Nanobody mutations against an AraC-type arabinose-binding/dimerisation domain

The starting design is a nanobody that sits against an AraC-type arabinose-binding/dimerisation domain-containing protein, using CDR2, CDR3 and part of its framework. Structures and binding effects are all computed, not measured, and reflect how a structure prediction model rates each interface.

Target sequence: MKFYKIDQSVDVVETPVEERGRLIRHLHLAKGKEIPEHKADALVTVVCLEGKVNFTALGETVQMLPGTFLTMEPNELHSLYGVEESHVLVIQQLIY

Starting nanobody: EVQLVESGGGLVQAGGSLRLSCVASGINIGGNTMAWYRQPPGNERDWVATIYRYGTLYADSVKGRFTVSRDNAKNTLYLQMNSLEPEDTATYYCWDFENLIWGQGTLVTVSS

Predicted complex (target, then binder):
């Protein structure tokens, strides 16, 4: 068992976990910051830890608040927009 | 100061090839998740390709024709574009997912 705490002072991004088949990233998004549309060849889980994030995929936008999360299938195009200063956890699992 | 600067754009005939470069300064891009985007004239910016530590992904429209790579010794991201079509005409941008920054762009024009 490994125990982690996000670093809220990280400038923009940290990657606490990066091992075969599992990637966990913590995003520190300033207000108005965008992660442009992209996809991953993985199962993706996105968790809003703090702030407010507009998450867009498949022509649909949801507003993520602290304590909300979503999942995506591989290869779904998506983008994020920081409505407020936000902290987001992105978990990717390869399905090979 | 962290900066991404693209180069290698220009005019090329359909069927031709071009290699774009994205030189990073103020950061080391080795191991970073990086991407190429393109903005056709009068259109939105479209995702082209992503390179991450252990793999690459491509938009369907460029798969098999474009190859993203990097040279860590030169701190440079590349996009090799083969079998170019007029529809590939765009300003091409690099993006760093770890620093959340854009390059300035380089124009590629593919003539028929």
């Amino acid at each position: 068992m490994k125990f982690y705490k996000i670093d809220q002072s990280v400038d923009v991004v940290e990657t606490p976990v990066e091992e075969r088949g599992r990637l966990i990233r913590h995003l520190h998004l300033a207000k108005g910051k965008e992660i442009p549309e992209h996809k991953a060849d993985a199962l993706v889980t996105v968790v809003c830890l703090e702030g407010k994030v507009n998450f867009t995929a498949l022509g649909e936008t949801v507003q993520m608040l602290p304590g909300t999360f979503l999942t995506m299938e591989p290869n779904e195009l998506h983008s994020l927009y920081g409505v407020e200063e936000s902290h987001v956890l992105v978990i990717q699992q390869l399905i090979y | 100061e962290v900066q991404l600067v693209e180069s290698g754009g220009g005019l090329v005939q359909a069927g031709g090839s071009l290699r774009l470069s994205c030189v990073a300064s103020g950061i080391n891009i080795g191991g970073n998740t990086m991407a190429w985007y393109r903005q056709p004239p009068g259109n939105e910016r479209d995702w082209v390709a992503t390179i991450y530590r252990y793999g690459t992904l491509y938009a369907d429209s460029v798969k098999g024709r474009f190859t993203v790579s990097r040279d860590n010794a030169k701190n440079t991201l590349y996009l090799q574009m083969n079998s170019l079509e007029p529809e590939d005409t765009a300003t091409y941008y690099c993006w760093d997912f770890e620093n959340l920054i854009w390059g300035q762009g380089t124009l590629v024009t593919v003539s028929s």

Numbering runs sequentially along each chain, not by an antibody scheme. The binder's framework residues Y37, W47 and W102 lie along the target's P36–K39 loop. Its CDR3 covers target V12, V13 and I35 and pairs with R25, while CDR2 reaches target E18 and K39–D41. Each step mutates the working design, the best binder so far.

1. Q: What do Y58K in CDR2 and W95I in CDR3 do?
A: The variant scores far below the starting design and has no reliable pose. Y58 only grazes target K39, whereas W95 rests on target I35 and P36. Isoleucine may be too small to replace that ring, though the mutations are not tested separately.

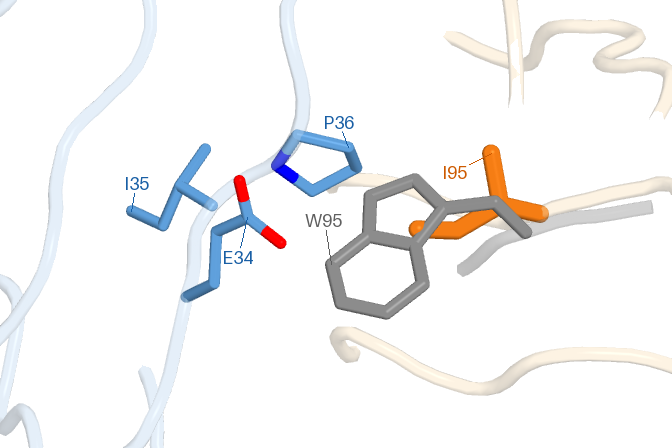
W95I beside target E34, I35 and P36, with the old side chain gray, the new one orange and target residues blue. The close-ups each come from a single predicted structure, whose polar contacts are dashed; only those that persist from model to model count as bonds in the text.

2. Q: How do L57Y in CDR2 and E98Y and L100Y in CDR3 fare?
A: The modelled interaction gets much weaker, and placement becomes uncertain. Tyrosine cannot keep E98's salt bridge to target R25. Rings may also fit poorly where L57 lies along target K39–D41 and L100 nestles among target V12, V13, K33 and I35.

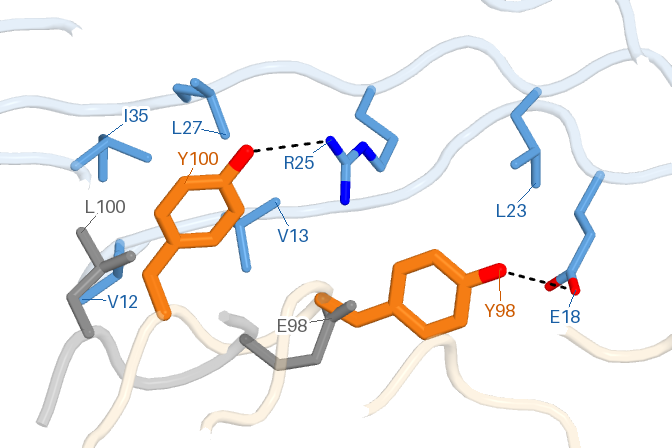
L100Y and E98Y near target V12, V13, R25 and I35.

3. Q: What follows from R53K in CDR2 and F97N in CDR3?
A: The pair is predicted to be very harmful, leaving no dependable pose. Lysine retains the charge R53 offers target E18, but asparagine gives up the ring that lies against target I35 and H38, plausibly the greater loss.

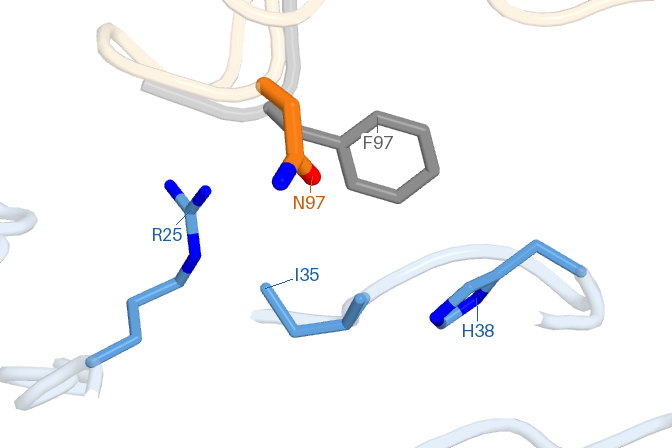
F97N with target R25, I35 and H38.

4. Q: What about R53I and Y58F, both in CDR2?
A: The variant scores above the starting design and becomes the working design. I53 gives up the salt bridge but still leans on target E18, and F58 grazes target K39 as before. Binder W47, Y52 and Y54 gain packing on target L77, A40 and L94, respectively, suggesting a closer overall fit.

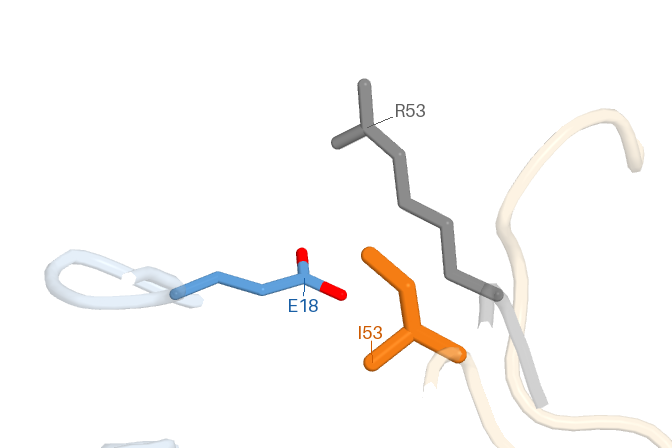
R53I next to target E18.

5. Q: How does the design respond to T33N in CDR1 and F58T in CDR2?
A: Its modelled interaction weakens sharply. T33 hydrogen-bonds to target R25, which N33 hardly reaches, and binder Y52 slips off target A40. Position 58 stays marginal, so the lost hydrogen bond is the more visible explanation.

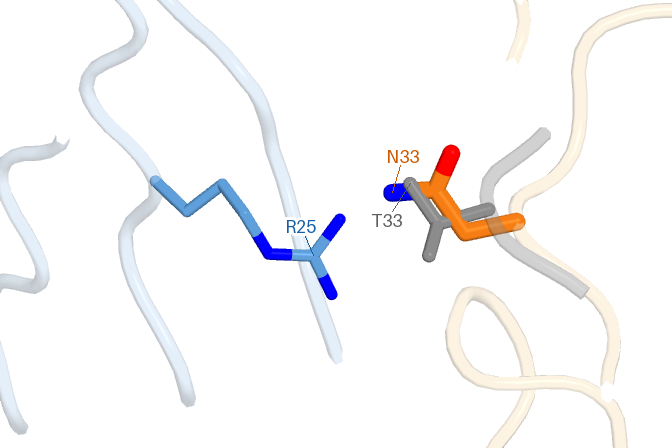
T33N next to target R25.

6. Q: What happens with Y54K in CDR2 and E98I and L100F in CDR3?
A: The result scores far below the working design, with no trustworthy pose. Y54 had packed on target L94 and hydrogen-bonded to the D41 backbone, while E98 had engaged target T15 and R25. Losing either, or crowding L100's site, could be responsible.

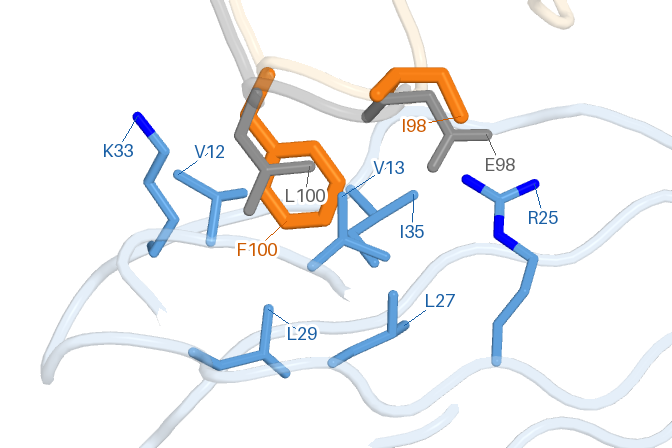
L100F and E98I among target V12, V13, R25, K33 and I35.

7. Q: What is the effect of Y52E, I53R and F58Y in CDR2?
A: The set is predicted to be harmful. R53 restores the salt bridge to target E18, but E52 loses tyrosine's packing on target A40 and its hydrogen bond to the K39 backbone. Glutamate near target D41 may be unfavorable, although undoing step 4 could also account for the decline.

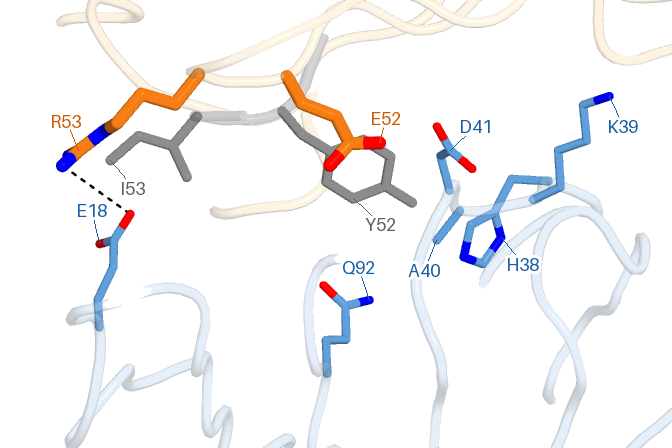
Y52E and I53R with target E18, K39, A40 and D41.

8. Q: How do F58L in CDR2 and F97D in CDR3 compare?
A: They score far below the working design, and the binder cannot be placed with confidence. F58 has little contact to lose, whereas aspartate replaces the ring against target I35 and H38 with a charge, probably a poor match for that surface.

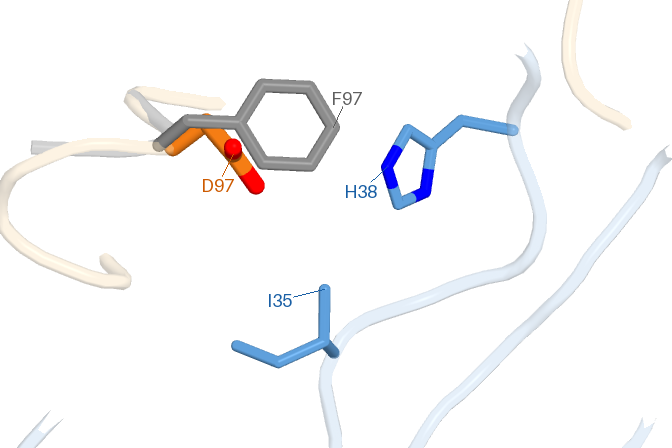
F97D laid onto the earlier design's pose, beside target I35 and H38.

9. Q: What do Y52S and L57F in CDR2 bring?
A: The modelled interaction gets far weaker, without a credible pose. Both original residues meet the target's K39–D41 loop. Serine is probably too short to stand in for tyrosine, and phenylalanine may crowd the loop.

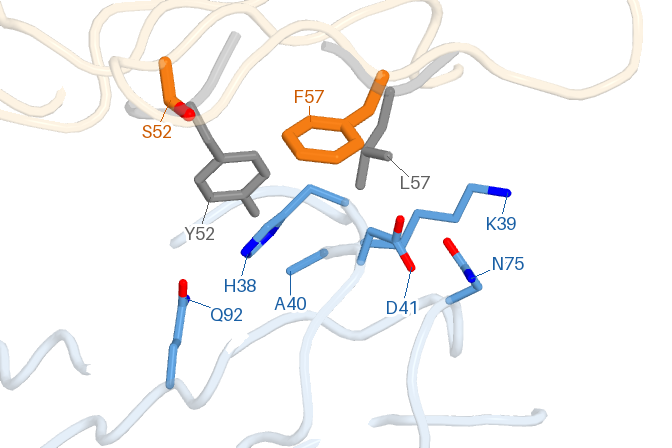
L57F and Y52S around target K39, A40 and D41.

10. Q: What comes of G31R in CDR1, Y52W in CDR2 and N99K in CDR3?
A: The combination is predicted to be helpful, and all three mutations enter the working design. R31 forms a salt bridge with target E18, which glycine only brushed. W52 leaves the K39 loop for target L23, Q92 and L94, a largely nonpolar strand surface suited to a broad ring. Binder Y54 gains target G21, L57 loses target K39, and position 99 stays peripheral. No single mutation can be credited.

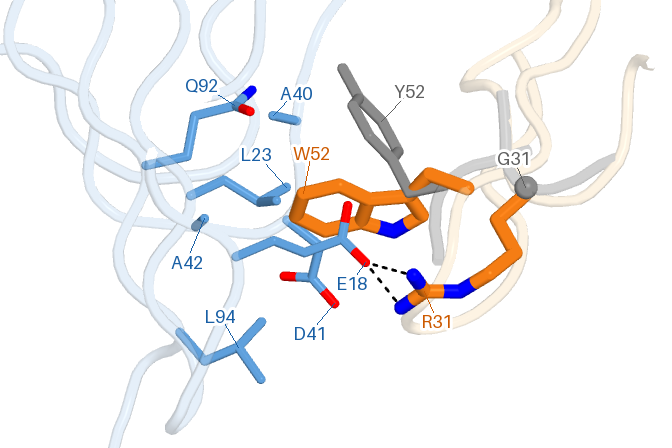
Y52W and G31R with target E18, L23, Q92 and L94.

11. Q: How do L57S in CDR2 and F97Y and L100M in CDR3 turn out?
A: The variant scores far below the working design. S57 loses the packing on target A40 and D41, and Y97 trades target H38 for R25 and L27. M100 reaches target L27 and L29 but loses V13 and the backbone hydrogen bond to K33. The new contacts apparently do not compensate.

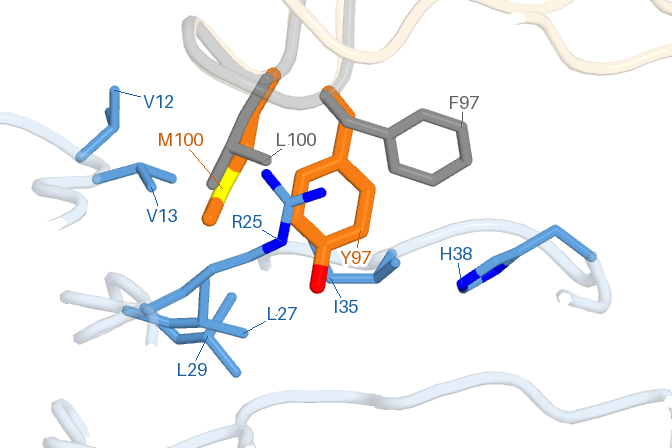
L100M and F97Y among target V12, V13, L27, L29, I35 and H38.

12. Q: What results from R31I in CDR1, Y54R in CDR2 and K99M in CDR3?
A: The modelled interaction is much weaker. I31 cannot form the salt bridge to target E18. R54 keeps target L94 and reaches Y96 but leaves G21 and L23, and binder E98 loses its hydrogen bond to target T15. Position 99 still just skims target V12.

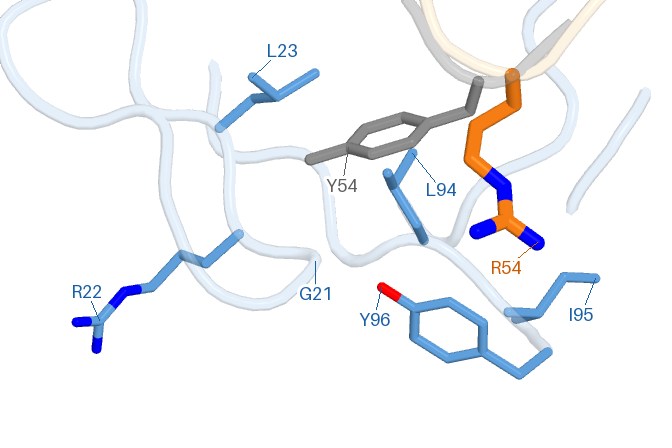
Y54R near target G21, L23, L94 and Y96.

13. Q: What about F97Y with L100R, both in CDR3?
A: This pair is predicted to be strongly harmful, and no convincing pose emerges. Arginine brings a charge to leucine's site by target V12, V13 and I35, close to the positive K33, which probably suits it poorly. Y97 may contribute too.

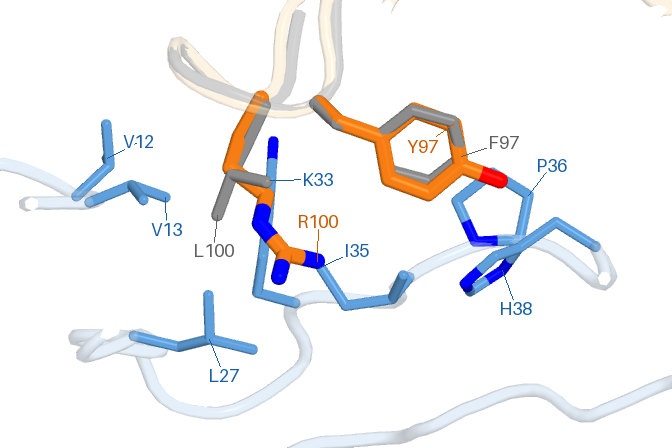
L100R and F97Y laid onto the earlier design's pose, near target V12, V13, K33, I35 and H38.

14. Q: How do I53T in CDR2 and L100P in CDR3 perform?
A: They score far below the working design. T53 gains a hydrogen bond to target E18 but loses L23. P100 holds on to target V12 alone and, lacking an amide hydrogen, cannot donate a backbone hydrogen bond to target K33. Binder E98 also lets go of target T15.

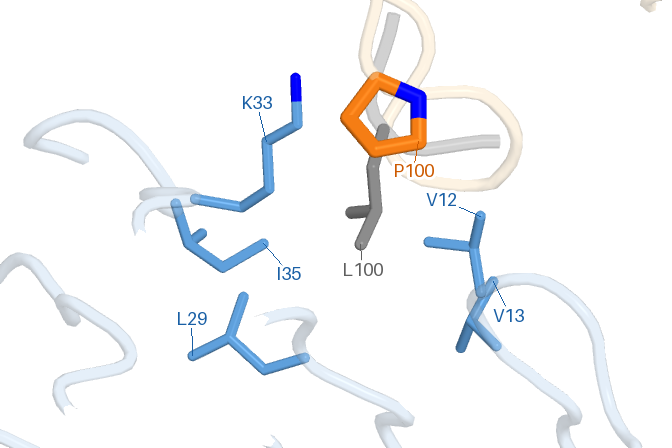
P100 replacing L100 beside target V12, V13, K33 and I35.

15. Q: What do W52Y in CDR2 and E98R in CDR3 change?
A: The modelled interaction gets far weaker. Y52 returns to target K39 and A40, leaving the L23 surface. R98 loses target T15 and R25, the latter plausibly through charge repulsion. A new salt bridge from binder K99 to target D11 does not rescue the variant.

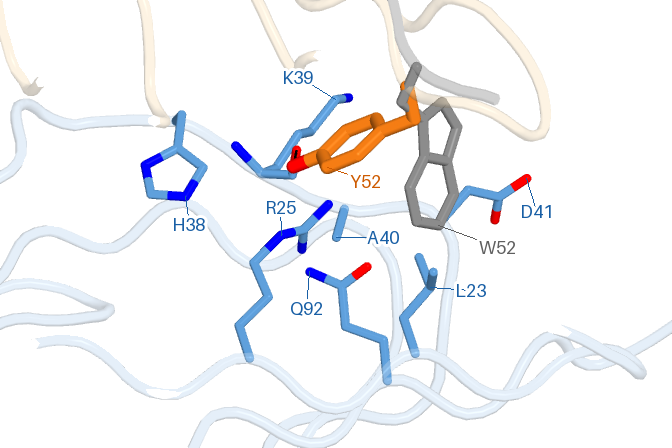
W52Y with target L23, K39, A40 and Q92.

16. Q: What happens with Y54R in CDR2 and F97Y in CDR3?
A: Together they are predicted to be very harmful. R54 keeps only target L94, Y97 again moves from target H38 toward R25 and L27, and binder E98 loses target T15. The added hydroxyl may unsettle CDR3, but neither mutation is isolated.

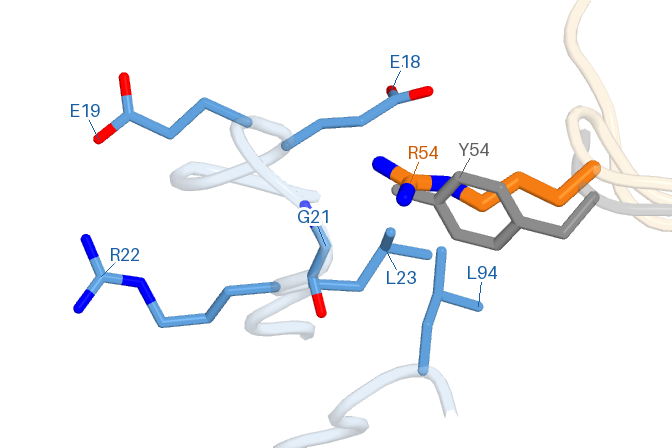
Y54R near target G21, L23 and L94.

The best design comes from step 10 and carries G31R, Y52W, R53I, Y58F and N99K. It scores far above the start, with a moderately confident predicted interface.

Final nanobody: EVQLVESGGGLVQAGGSLRLSCVASGINIGRNTMAWYRQPPGNERDWVATIWIYGTLFADSVKGRFTVSRDNAKNTLYLQMNSLEPEDTATYYCWDFEKLIWGQGTLVTVSS

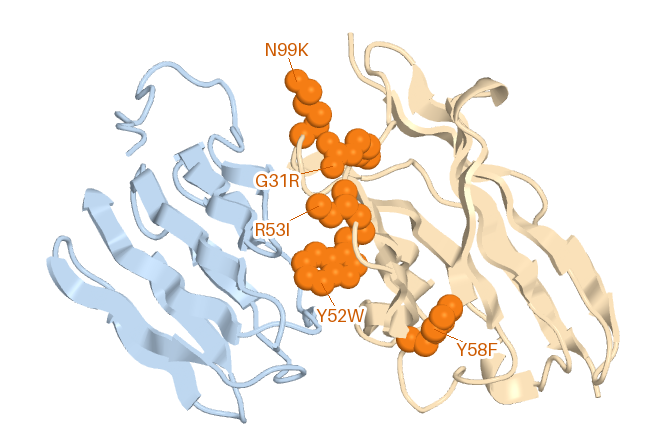
The final complex, with the target pale blue, the binder pale orange and side chains that differ from the start as orange spheres.

The predictions favor a binder that covers two largely nonpolar patches. On one, W52, I53 and Y54 supply aromatic and aliphatic bulk around target L23 and L94. On the other, F97 offers a plain ring to target I35 and H38, while L100 fits against target V12, V13 and I35 and keeps a backbone hydrogen bond to K33. Binder Y37, W47, W95, W102 and L57 line the target's P36–D41 loop. The favored polar partners are a positive R31 for target E18, and a negative E98 and hydrogen-bonding T33 for target R25. Positions 58 and 99 make little contact.

Because every step combines mutations, the cautions are inferences. The predictions argue against removing the acid at 98, replacing the rings at 52, 54, 95 or 97 with small or charged side chains, adding a hydroxyl at 97, and exchanging the leucines at 57 and 100.